# Recognizing a CheY-like Receiver Domain: An Antibody Case Study

The target is a CheY chemotaxis protein or CheY-like receiver domain from *Paracoccus chinensis*.

Target sequence: MTANPPLAALKGCRVLVVEDEFFQAKDLARALSEAGAVPVGPVPSFRDAVEALDRNDVIDAAVLDINLRGQMAYEVADVLASRGIPFLFATGYDPELLPEAHRDRPIYEKPFRMDYLLAGVASLCAQSAAKA

Starting antibody, heavy and light variable chains, each numbered sequentially from its first residue: VH: QVQLQQSDAELVKPGASVKISCKASGYDFTNSIIHWAKQKPEQGLEWIGYINIKNGNIKYNEKFKGKATLTADKSSSTAYMQLNSLTSEDSAVYFCKRLSSKHWGQGTTLTVSS VL: DIQMTQSPASLSVSVGETVTITCRASENIRGLLAWYQQKQGKSPQLLVYAADLLADGVPSRFSGSGSGTQYSLKINSLQSEDFGSYYCQHSFTLPWTFGGGTRLEIK

Predicted starting complex, target first:
């Protein structure tokens, strides 16, 4: 475990969660909220992620599963990248399935420890705040 | 309940500058992104740029770099767009809007005339 | 820049008819497309976002569809209040360009 930004970076950070497994999505959203972040979603599909991106002015960071109901999350990742929104993958799938453009993103393989994932998200939130 | 109230119409001379305001109410301005658009009479809309109020990030359409400057004042919940070195081509209606696409300001008509 | 080609540029129709307006993007915009209605002298008002989701308060006679590069707005059983101008806009990569507009007029 390297020294990471304090979890205080999660406070007020609006985090889009794209995950189709209900209990995993709910657990992550709860953990984010308890750490002071503002979960957006969770949403289970690309279509719902697009809706969330259109209905929420600010999204500071995102957590994506690579596979959403048997479909790859490539198009969500493309949209996040195009908007400069930092994101990470939290997935049980092989990262080599990702297009080259997204292979350098942080990846948390399932099953993951929630405290490690929260530290990863805090790093994204710090990146987003530093862009000002 | 959400409102974006823009400043009044402006009549200005070529070469001058103008600063159009967009005062927000009914929502959390500090967690928002304000976009600006230009519409010439009987013509289409052009996207000018946005300002992220939360983190201060600003993006411009390359066409408007140097022409437009976007700022905001969190304490007054107001976004601003300054247009510089005005010419008759800048005569248009200018709108502010939220990223969410639901709410637009009423528009500010700018007339540049000698 | 992504070009949005909107057609037709104008359309003259009668109340009760069904109208379809199209937008073609020069590249895949991932369904990030909105439709706006604009009455003369007013600001645009959102009709459809995310290609096919109706904005709050918009009558169900409006519907959006499409994916990739091809998108449509359909107005079933046109009403007198539906005349005006219509614009599409993508929200994928910057700049977020608009279509050229469609003026819908009473025949």
């Amino acid at each position: 475990m390297t020294a990471n930004p304090p979890l205080a970076a999660l406070k007020g950070c609006r985090v889009l969660v794209v995950e189709d497994e209900f209990f995993q999505a709910k657990d992550l959203a709860r953990a984010l909220s308890e750490a002071g972040a503002v979960p957006v979603g969770p949403v289970p599909s690309f279509r719902d992620a697009v809706e969330a991106l259109d209905r929420n002015d600010v999204i500071d960071a995102a957590v994506l599963d690579i596979n959403l109901r048997g479909q790859m999350a490539y198009e969500v990742a493309d949209v996040l990248a195009s908007r400069g929104i930092p994101f990470l993958f939290a997935t049980g799938y092989d990262p080599e399935l990702l297009p080259e453009a997204h292979r350098d993103r942080p990846i948390y393989e399932k099953p993951f420890r929630m405290d490690y994932l929260l530290a990863g998200v805090a790093s994204l939130c710090a990146q987003s705040a530093a862009k000002a | 309940q959400v409102q974006l109230q823009q400043s009044d119409a402006e009549l200005v001379k070529p070469g001058a500058s103008v600063k159009i305001s967009c005062k927000a109410s009914g929502y959390d301005f500090t967690n928002s992104i304000i976009h600006w658009a230009k519409q010439k009479p009987e013509q289409g809309l052009e996207w000018i740029g946005y300002i992220n109020i939360k983190n201060g990030n600003i993006k411009y359409n390359e066409k408007f770099k140097g022409k437009a400057t976007l700022t905001a004042d969190k304490s007054s919940s107001t976004a601003y767009m300054q247009l510089n070195s005005l010419t008759s081509e800048d005569s248009a209606v200018y709108f502010c809007k939220r990223l969410s696409s639901k709410h637009w300001g009423q528009g500010t008509t700018l007339t540049v005339s000698s | 820049d992504i070009q949005m080609t909107q057609s037709p540029a104008s359309l003259s129709v009668s109340v009760g008819e069904t109208v379809t307006i199209t937008c073609r993007a020069s590249e895949n915009i991932r369904g990030l497309l909105a439709w706006y209605q604009q009455k003369q002298g007013k600001s645009p008002q959102l009709l459809v976002y995310a290609a096919d989701l109706l904005a709050d308060g918009v009558p169900s006679r409006f519907s959006g569809s499409g994916s990739g590069t091809q998108y449509s707005l359909k107005i079933n059983s046109l009403q007198s209040e539906d005349f005006g101008s219509y614009y599409c806009q993508h929200s994928f990569t910057l700049p977020w360009t608009f279509g050229g507009g469609t003026r819908l007029e009473i025949k």

Every structure and every binding outcome below is computed from modeled complexes of the two partners; none is measured.

## 1. Heavy S32Y

With heavy S32Y installed, the binder is predicted to prove far inferior, so the starting antibody remains the working design. S32 sits in CDR-H1, where its small side chain rests against the target's D57. The model cannot place Y32 reliably, so its new contacts cannot be read. One inference is that tyrosine, much bulkier than serine, is hard to fit in the space beside D57.

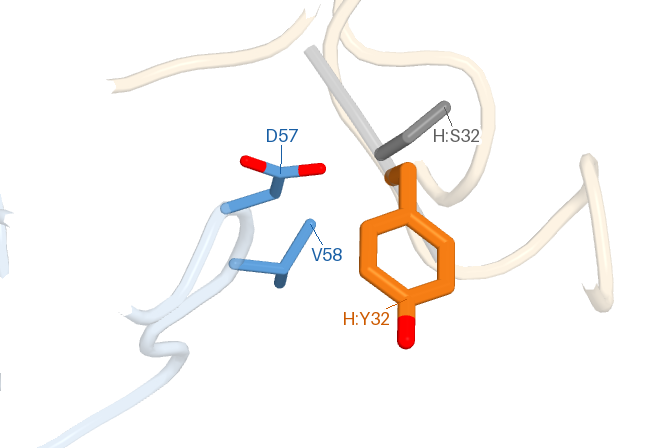
Heavy S32Y near target residues D57 and V58, with the old side chain in gray, the new one in orange and the target's residues in blue. In every panel, a dashed line is a polar contact in that particular model; the text goes by what most predictions agree on, which may be fewer bonds.

## 2. Heavy K54R with light R30H

Against the working design, heavy K54R and light R30H together are predicted to leave a far poorer binder, and neither is kept. In CDR-H2, K54 forms a salt bridge with the target's D60 and its side chain hydrogen-bonds to the backbone of G12. In CDR-L1, R30 pairs with D78 and lies against E75 and V79. Neither replacement has a dependable modeled position. Histidine is mostly uncharged at neutral pH, so a weakened attraction to D78 may contribute, but the pair cannot show which change does the harm.

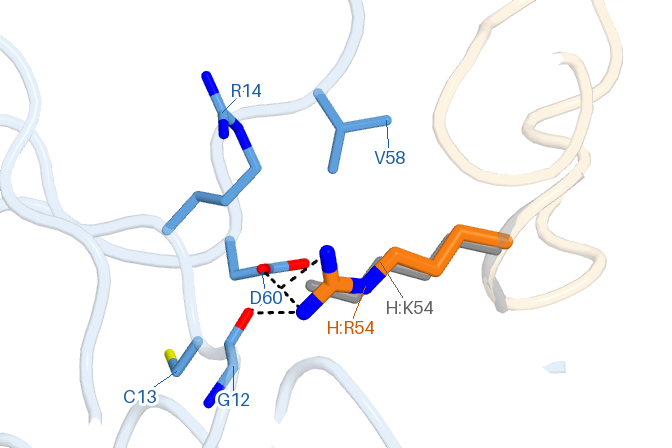
Heavy K54R near target residues G12, C13, R14, V58 and D60.

## 3. Heavy I33T with heavy N57Q

Evaluated here are heavy I33T and heavy N57Q. This binder is predicted to bind more strongly than the working design, and it becomes the new one. In CDR-H1, I33 only packs against the target's D57, whereas T33 hydrogen-bonds with it twice: through its own backbone, and from its side chain to the backbone of D57. In CDR-H2, N57 has no lasting contact and Q57 gains just a light touch on K131. Threonine's polar hydroxyl plausibly suits an aspartate better than isoleucine's greasy surface does, though the two changes are never tested apart.

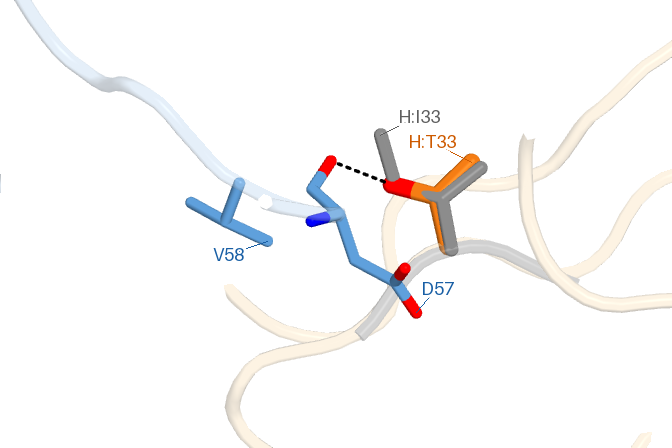
Heavy I33T near target residues D57 and V58.

## 4. Light T93I

Predicted effect on affinity of light T93I: essentially none. The working design keeps T93. This CDR-L3 residue makes only slight contact with the target's S82, and I93 packs on it more fully. Elsewhere, light R30 gains packing on F46, while heavy T33 loses its backbone hydrogen bond to D57, light S91 loses its hydrogen bond to R83, and light F92 no longer packs on S82. The extra hydrophobic surface may simply be offset by these losses.

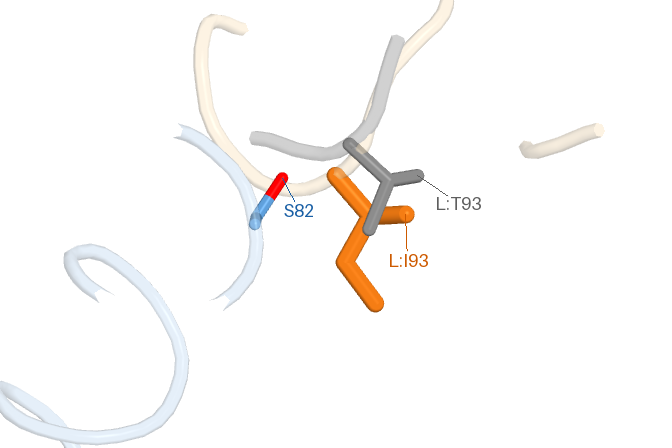
Light T93I near target residue S82.

## 5. Heavy N31K with light D52L

With heavy N31K and light D52L installed, the binder is predicted to prove inferior, and the working design stands. N31, in CDR-H1, lightly touches the target's R14, D57 and V58; K31 keeps only the last two. In CDR-L2, D52 forms a salt bridge with the target's R47, which L52 replaces with packing alone. Heavy S100 gains a hydrogen bond to D57 as heavy T33 loses its backbone one. Losing a negative charge opposite an arginine is a reasonable suspect, but the paired changes leave the blame unassigned.

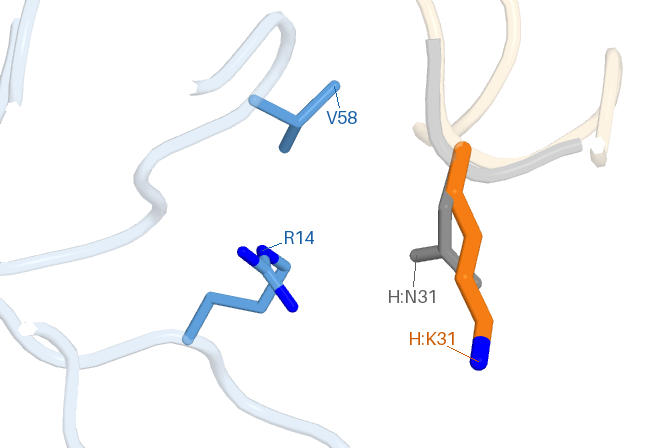
Heavy N31K near target residues R14 and V58.

## 6. Light R30Y

Against the working design, light R30Y is predicted to leave a far poorer binder, so R30 stays. In this context, the CDR-L1 arginine forms a salt bridge with the target's D78 and packs on V79. Y30 turns to F46 and E75 instead, and heavy T33 loses its backbone hydrogen bond to D57. The likely cost is electrostatic: uncharged tyrosine cannot replace arginine's attraction to D78.

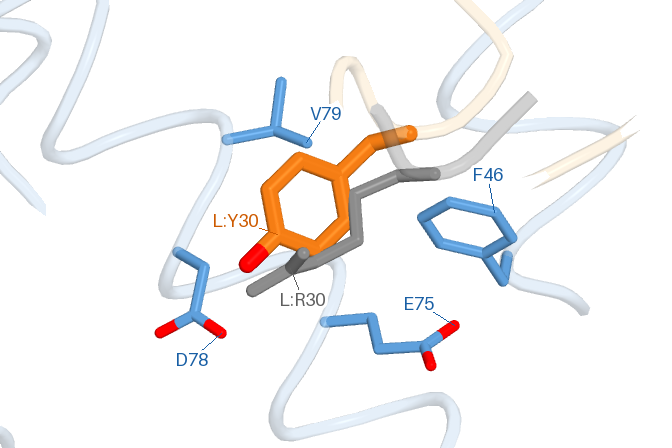
Light R30Y near target residues F46, E75, D78 and V79.

## 7. Light R30N

Evaluated at the same position is light R30N. This binder is predicted to bind far more weakly than the working design, which again keeps R30. N30 packs on the target's F46 but, like tyrosine, carries no charge to pair with D78. Heavy Y50 gains a side-chain hydrogen bond to the backbone of R83. Against that, heavy T33 loses its backbone bond to D57, light S91 its hydrogen bond to R83, and light F92 its packing on S82. The shared loss of charge fits both replacements.

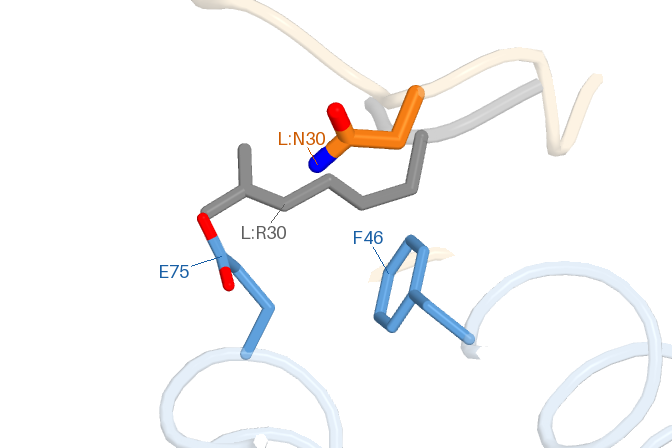
Light R30N near target residues F46 and E75, with the old binder laid onto the new pose.

## 8. Light W96I

Predicted effect on affinity of light W96I: detrimental. The working design retains W96, a CDR-L3 residue that packs on the target's R83. I96 has no lasting contact with the target, and no other contact is seen to change. Tryptophan's broad aromatic face probably offers the arginine a surface that the smaller isoleucine cannot.

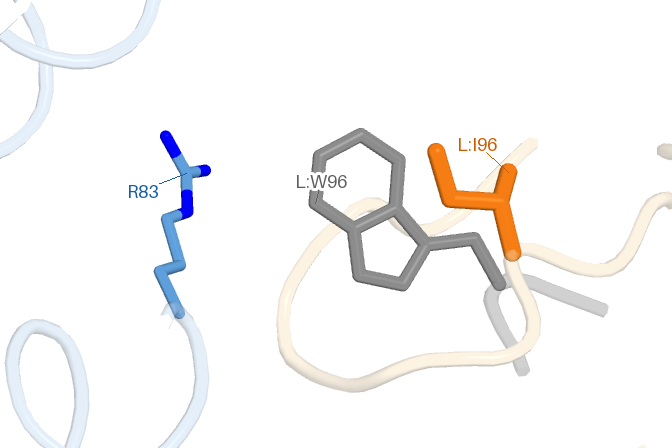
Light W96I near target residue R83.

## 9. Light G31P with light W96V

With light G31P and light W96V installed, the binder is predicted to prove inferior, and neither change is carried forward. G31, in CDR-L1, has no steady contact; P31 adds a faint one to the target's F46. In CDR-L3, V96 gives up W96's packing on R83, just as isoleucine does. Heavy T33 also loses its side-chain hydrogen bond to the backbone of D57, and light S91 its bond to R83. The small valine again seems unable to cover R83, although proline's share of the harm remains unknown.

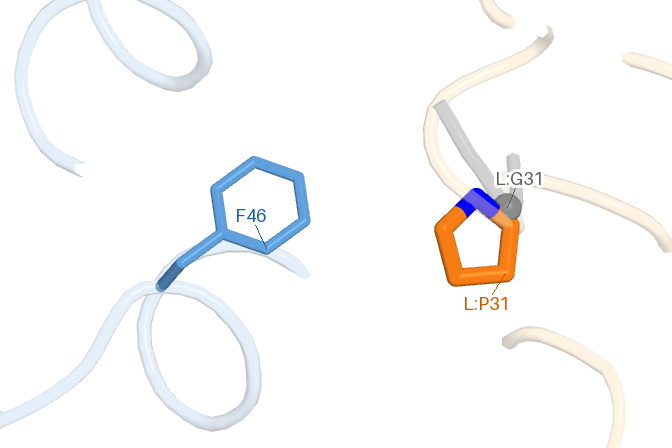
Light G31P near target residue F46.

## 10. Heavy K54F

Against the working design, heavy K54F is predicted to leave a far poorer binder, so the lysine remains. K54 packs on the target's V58 and D60, forms a salt bridge with D60, and hydrogen-bonds through its side chain to the backbone of G12. No reliable position emerges for F54. Phenylalanine has no charge to offer D60, a plausible reason for the loss. Arginine in step 2 does keep the charge, but it arrives with a second change and so does not test this idea cleanly.

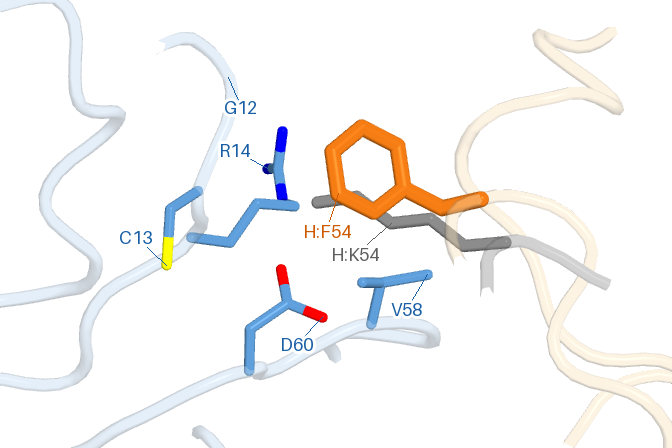
Heavy K54F near target residues G12, C13, R14, V58 and D60.

## 11. Light L32I

Evaluated in CDR-L1 is light L32I. This binder is predicted to bind about as strongly as the working design, which keeps L32. Leucine packs on the target's V50 and V79; isoleucine packs on F46 and V50. Around it, light R30 moves its salt bridge from D78 to E75 and packs on F46, and light T93 packs on S82. Heavy T33 loses its backbone bond to D57, and light S91 its bond to R83. Leucine and isoleucine are similar in size and greasiness, which may be why little changes overall.

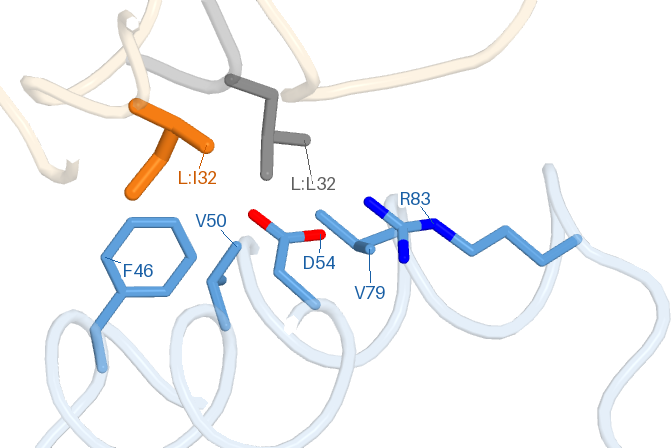
Light L32I near target residues F46, V50, D54, V79 and R83.

## 12. Light L32F with light L53K

Predicted effect on affinity of light L32F with light L53K: beneficial. Both enter the working design. In CDR-L1, L32 packs on the target's V50 and V79; F32 holds both and adds the target's L53. In CDR-L2, the binder's own residue 53 packs on E51 either as leucine or as lysine. Side chains of heavy Y50 and Q57 gain hydrogen bonds to the backbone of R83, and heavy N55 gains one to S128. Light R30 loses its salt bridge with D78, light S91 its bond to R83, and light F92 its packing on S82. Phenylalanine's larger hydrophobic surface may help, but credit belongs to the pair.

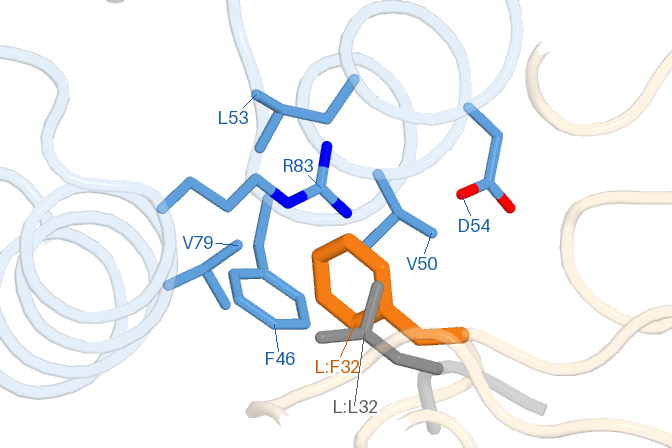
Light L32F near target residues F46, V50, L53, D54, V79 and R83.

## 13. Heavy N52M

With heavy N52M installed, the binder is predicted to prove inferior, and N52 stays in the working design. This CDR-H2 asparagine lightly touches the target's V58. M52 touches V58, I59 and D60, also lightly, while heavy N55 gains a backbone-to-backbone hydrogen bond with A132. On paper these are gains, so the contacts do not explain the poorer outcome.

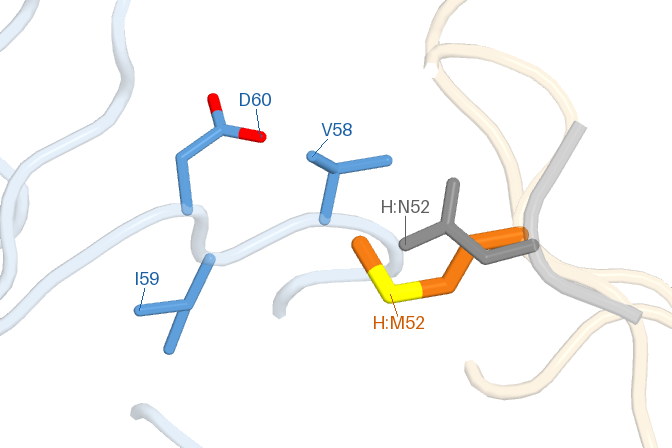
Heavy N52M near target residues V58, I59 and D60.

## 14. Light R30Y

Against the working design, light R30Y is now predicted to leave a better binder, and Y30 is carried forward. The same change fares far worse in step 6, but its surroundings differ: light F32 and K53 are in place, and R30 pairs with the target's E75 rather than D78, while packing on E75 and F46. Y30 keeps that packing without the salt bridge. Light F92 gains packing on E75, and light T93 on D78. Tyrosine's aromatic ring plausibly suits F46, though the contacts do not fully explain the reversal.

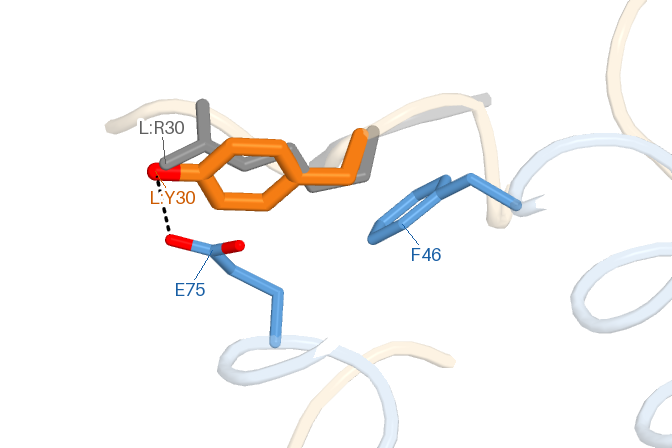
Light R30Y near target residues F46 and E75.

## 15. Light F92Y

Evaluated in CDR-L3 is light F92Y. This binder is predicted to bind about as strongly as the working design, so F92 is kept. F92 packs on the target's E75 and V79; Y92 does too, adding packing on D78 and a hydrogen bond to it. The new bond may be offset by the cost of stripping water from tyrosine's hydroxyl.

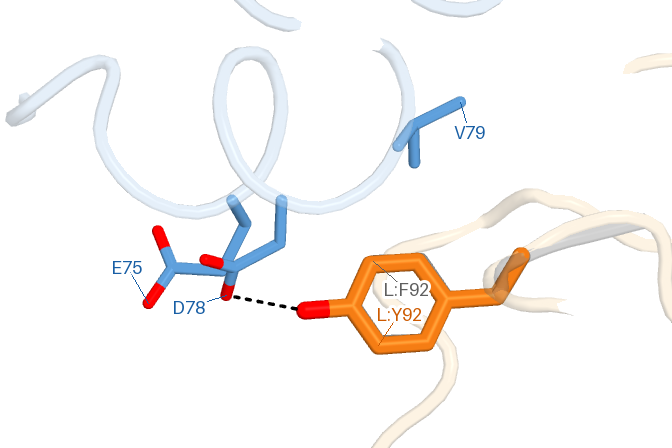
Light F92Y near target residues E75, D78 and V79.

## 16. Light F32L

Predicted effect on affinity of light F32L: strongly detrimental. The working design keeps F32. The phenylalanine packs on the target's V50, L53 and V79, whereas L32 reaches only F46 and V50. Light A50 also loses packing on E51, light F92 on E75, and light W96 on R83. Leucine's smaller, non-aromatic side chain probably covers this hydrophobic patch less well. Here the change stands alone, so the loss belongs to position 32 in this context.

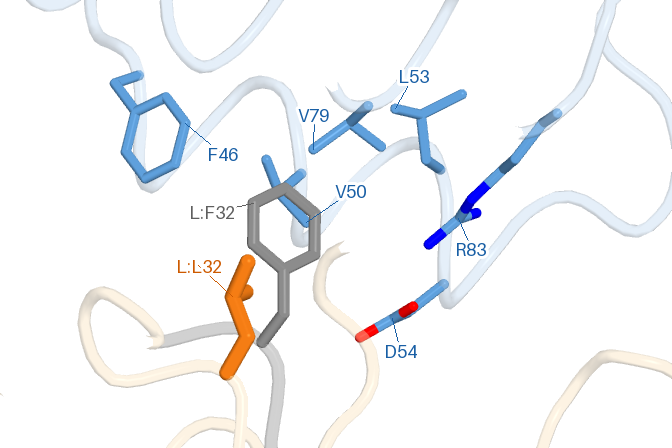
Light F32L near target residues F46, V50, L53, D54, V79 and R83.

## The final design and what this target wants

The best design is the one standing after step 14, with heavy I33T and N57Q and light R30Y, L32F and L53K. It is predicted to bind far better than the starting antibody.

Final antibody, heavy and light variable chains: VH: QVQLQQSDAELVKPGASVKISCKASGYDFTNSTIHWAKQKPEQGLEWIGYINIKNGQIKYNEKFKGKATLTADKSSSTAYMQLNSLTSEDSAVYFCKRLSSKHWGQGTTLTVSS VL: DIQMTQSPASLSVSVGETVTITCRASENIYGFLAWYQQKQGKSPQLLVYAADKLADGVPSRFSGSGSGTQYSLKINSLQSEDFGSYYCQHSFTLPWTFGGGTRLEIK

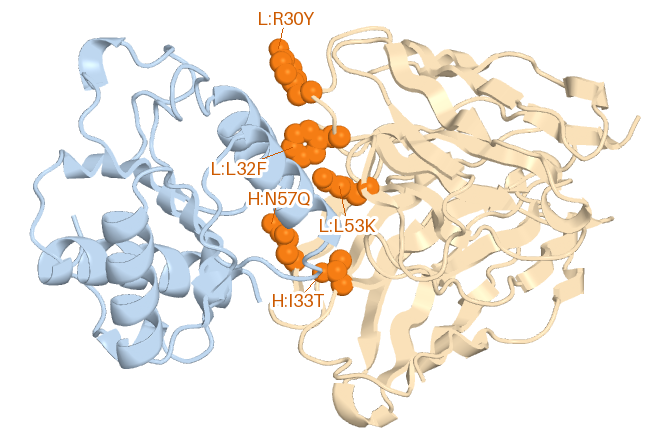
The whole final complex, with the target in pale blue, the binder in pale orange, and the side chains that differ from the start as orange spheres.

On the heavy side, the predictions favor polar and positively charged groups facing the target's acidic loops. K54 pairs with D60 and R98 with D57, while T33 hydrogen-bonds with D57. Replacing K54 with phenylalanine is predicted to be very costly; arginine there is untested on its own. Position 32 appears to favor a small residue over tyrosine. N55 and Q57 add polar contacts, though Q57's own value is never isolated.

On the light side, the predictions favor an aromatic residue at position 32, covering V50, L53 and V79, and tryptophan at 96 against R83. Smaller aliphatic residues fare worse at 96, and leucine does at 32 once phenylalanine is established. F92 also packs on the target, with tyrosine an apparently equal alternative. Charges count here too: D52 faces R47 and K53 faces E51, although neither is tested alone.

Position 30 teaches caution. Arginine is favored while it pairs with D78, and tyrosine is favored later, beside F32 and K53. A change is therefore best judged in the design that will carry it. The predictions advise against giving up charged partners, trimming the aromatic contacts, or trusting added contacts alone, as heavy N52M shows.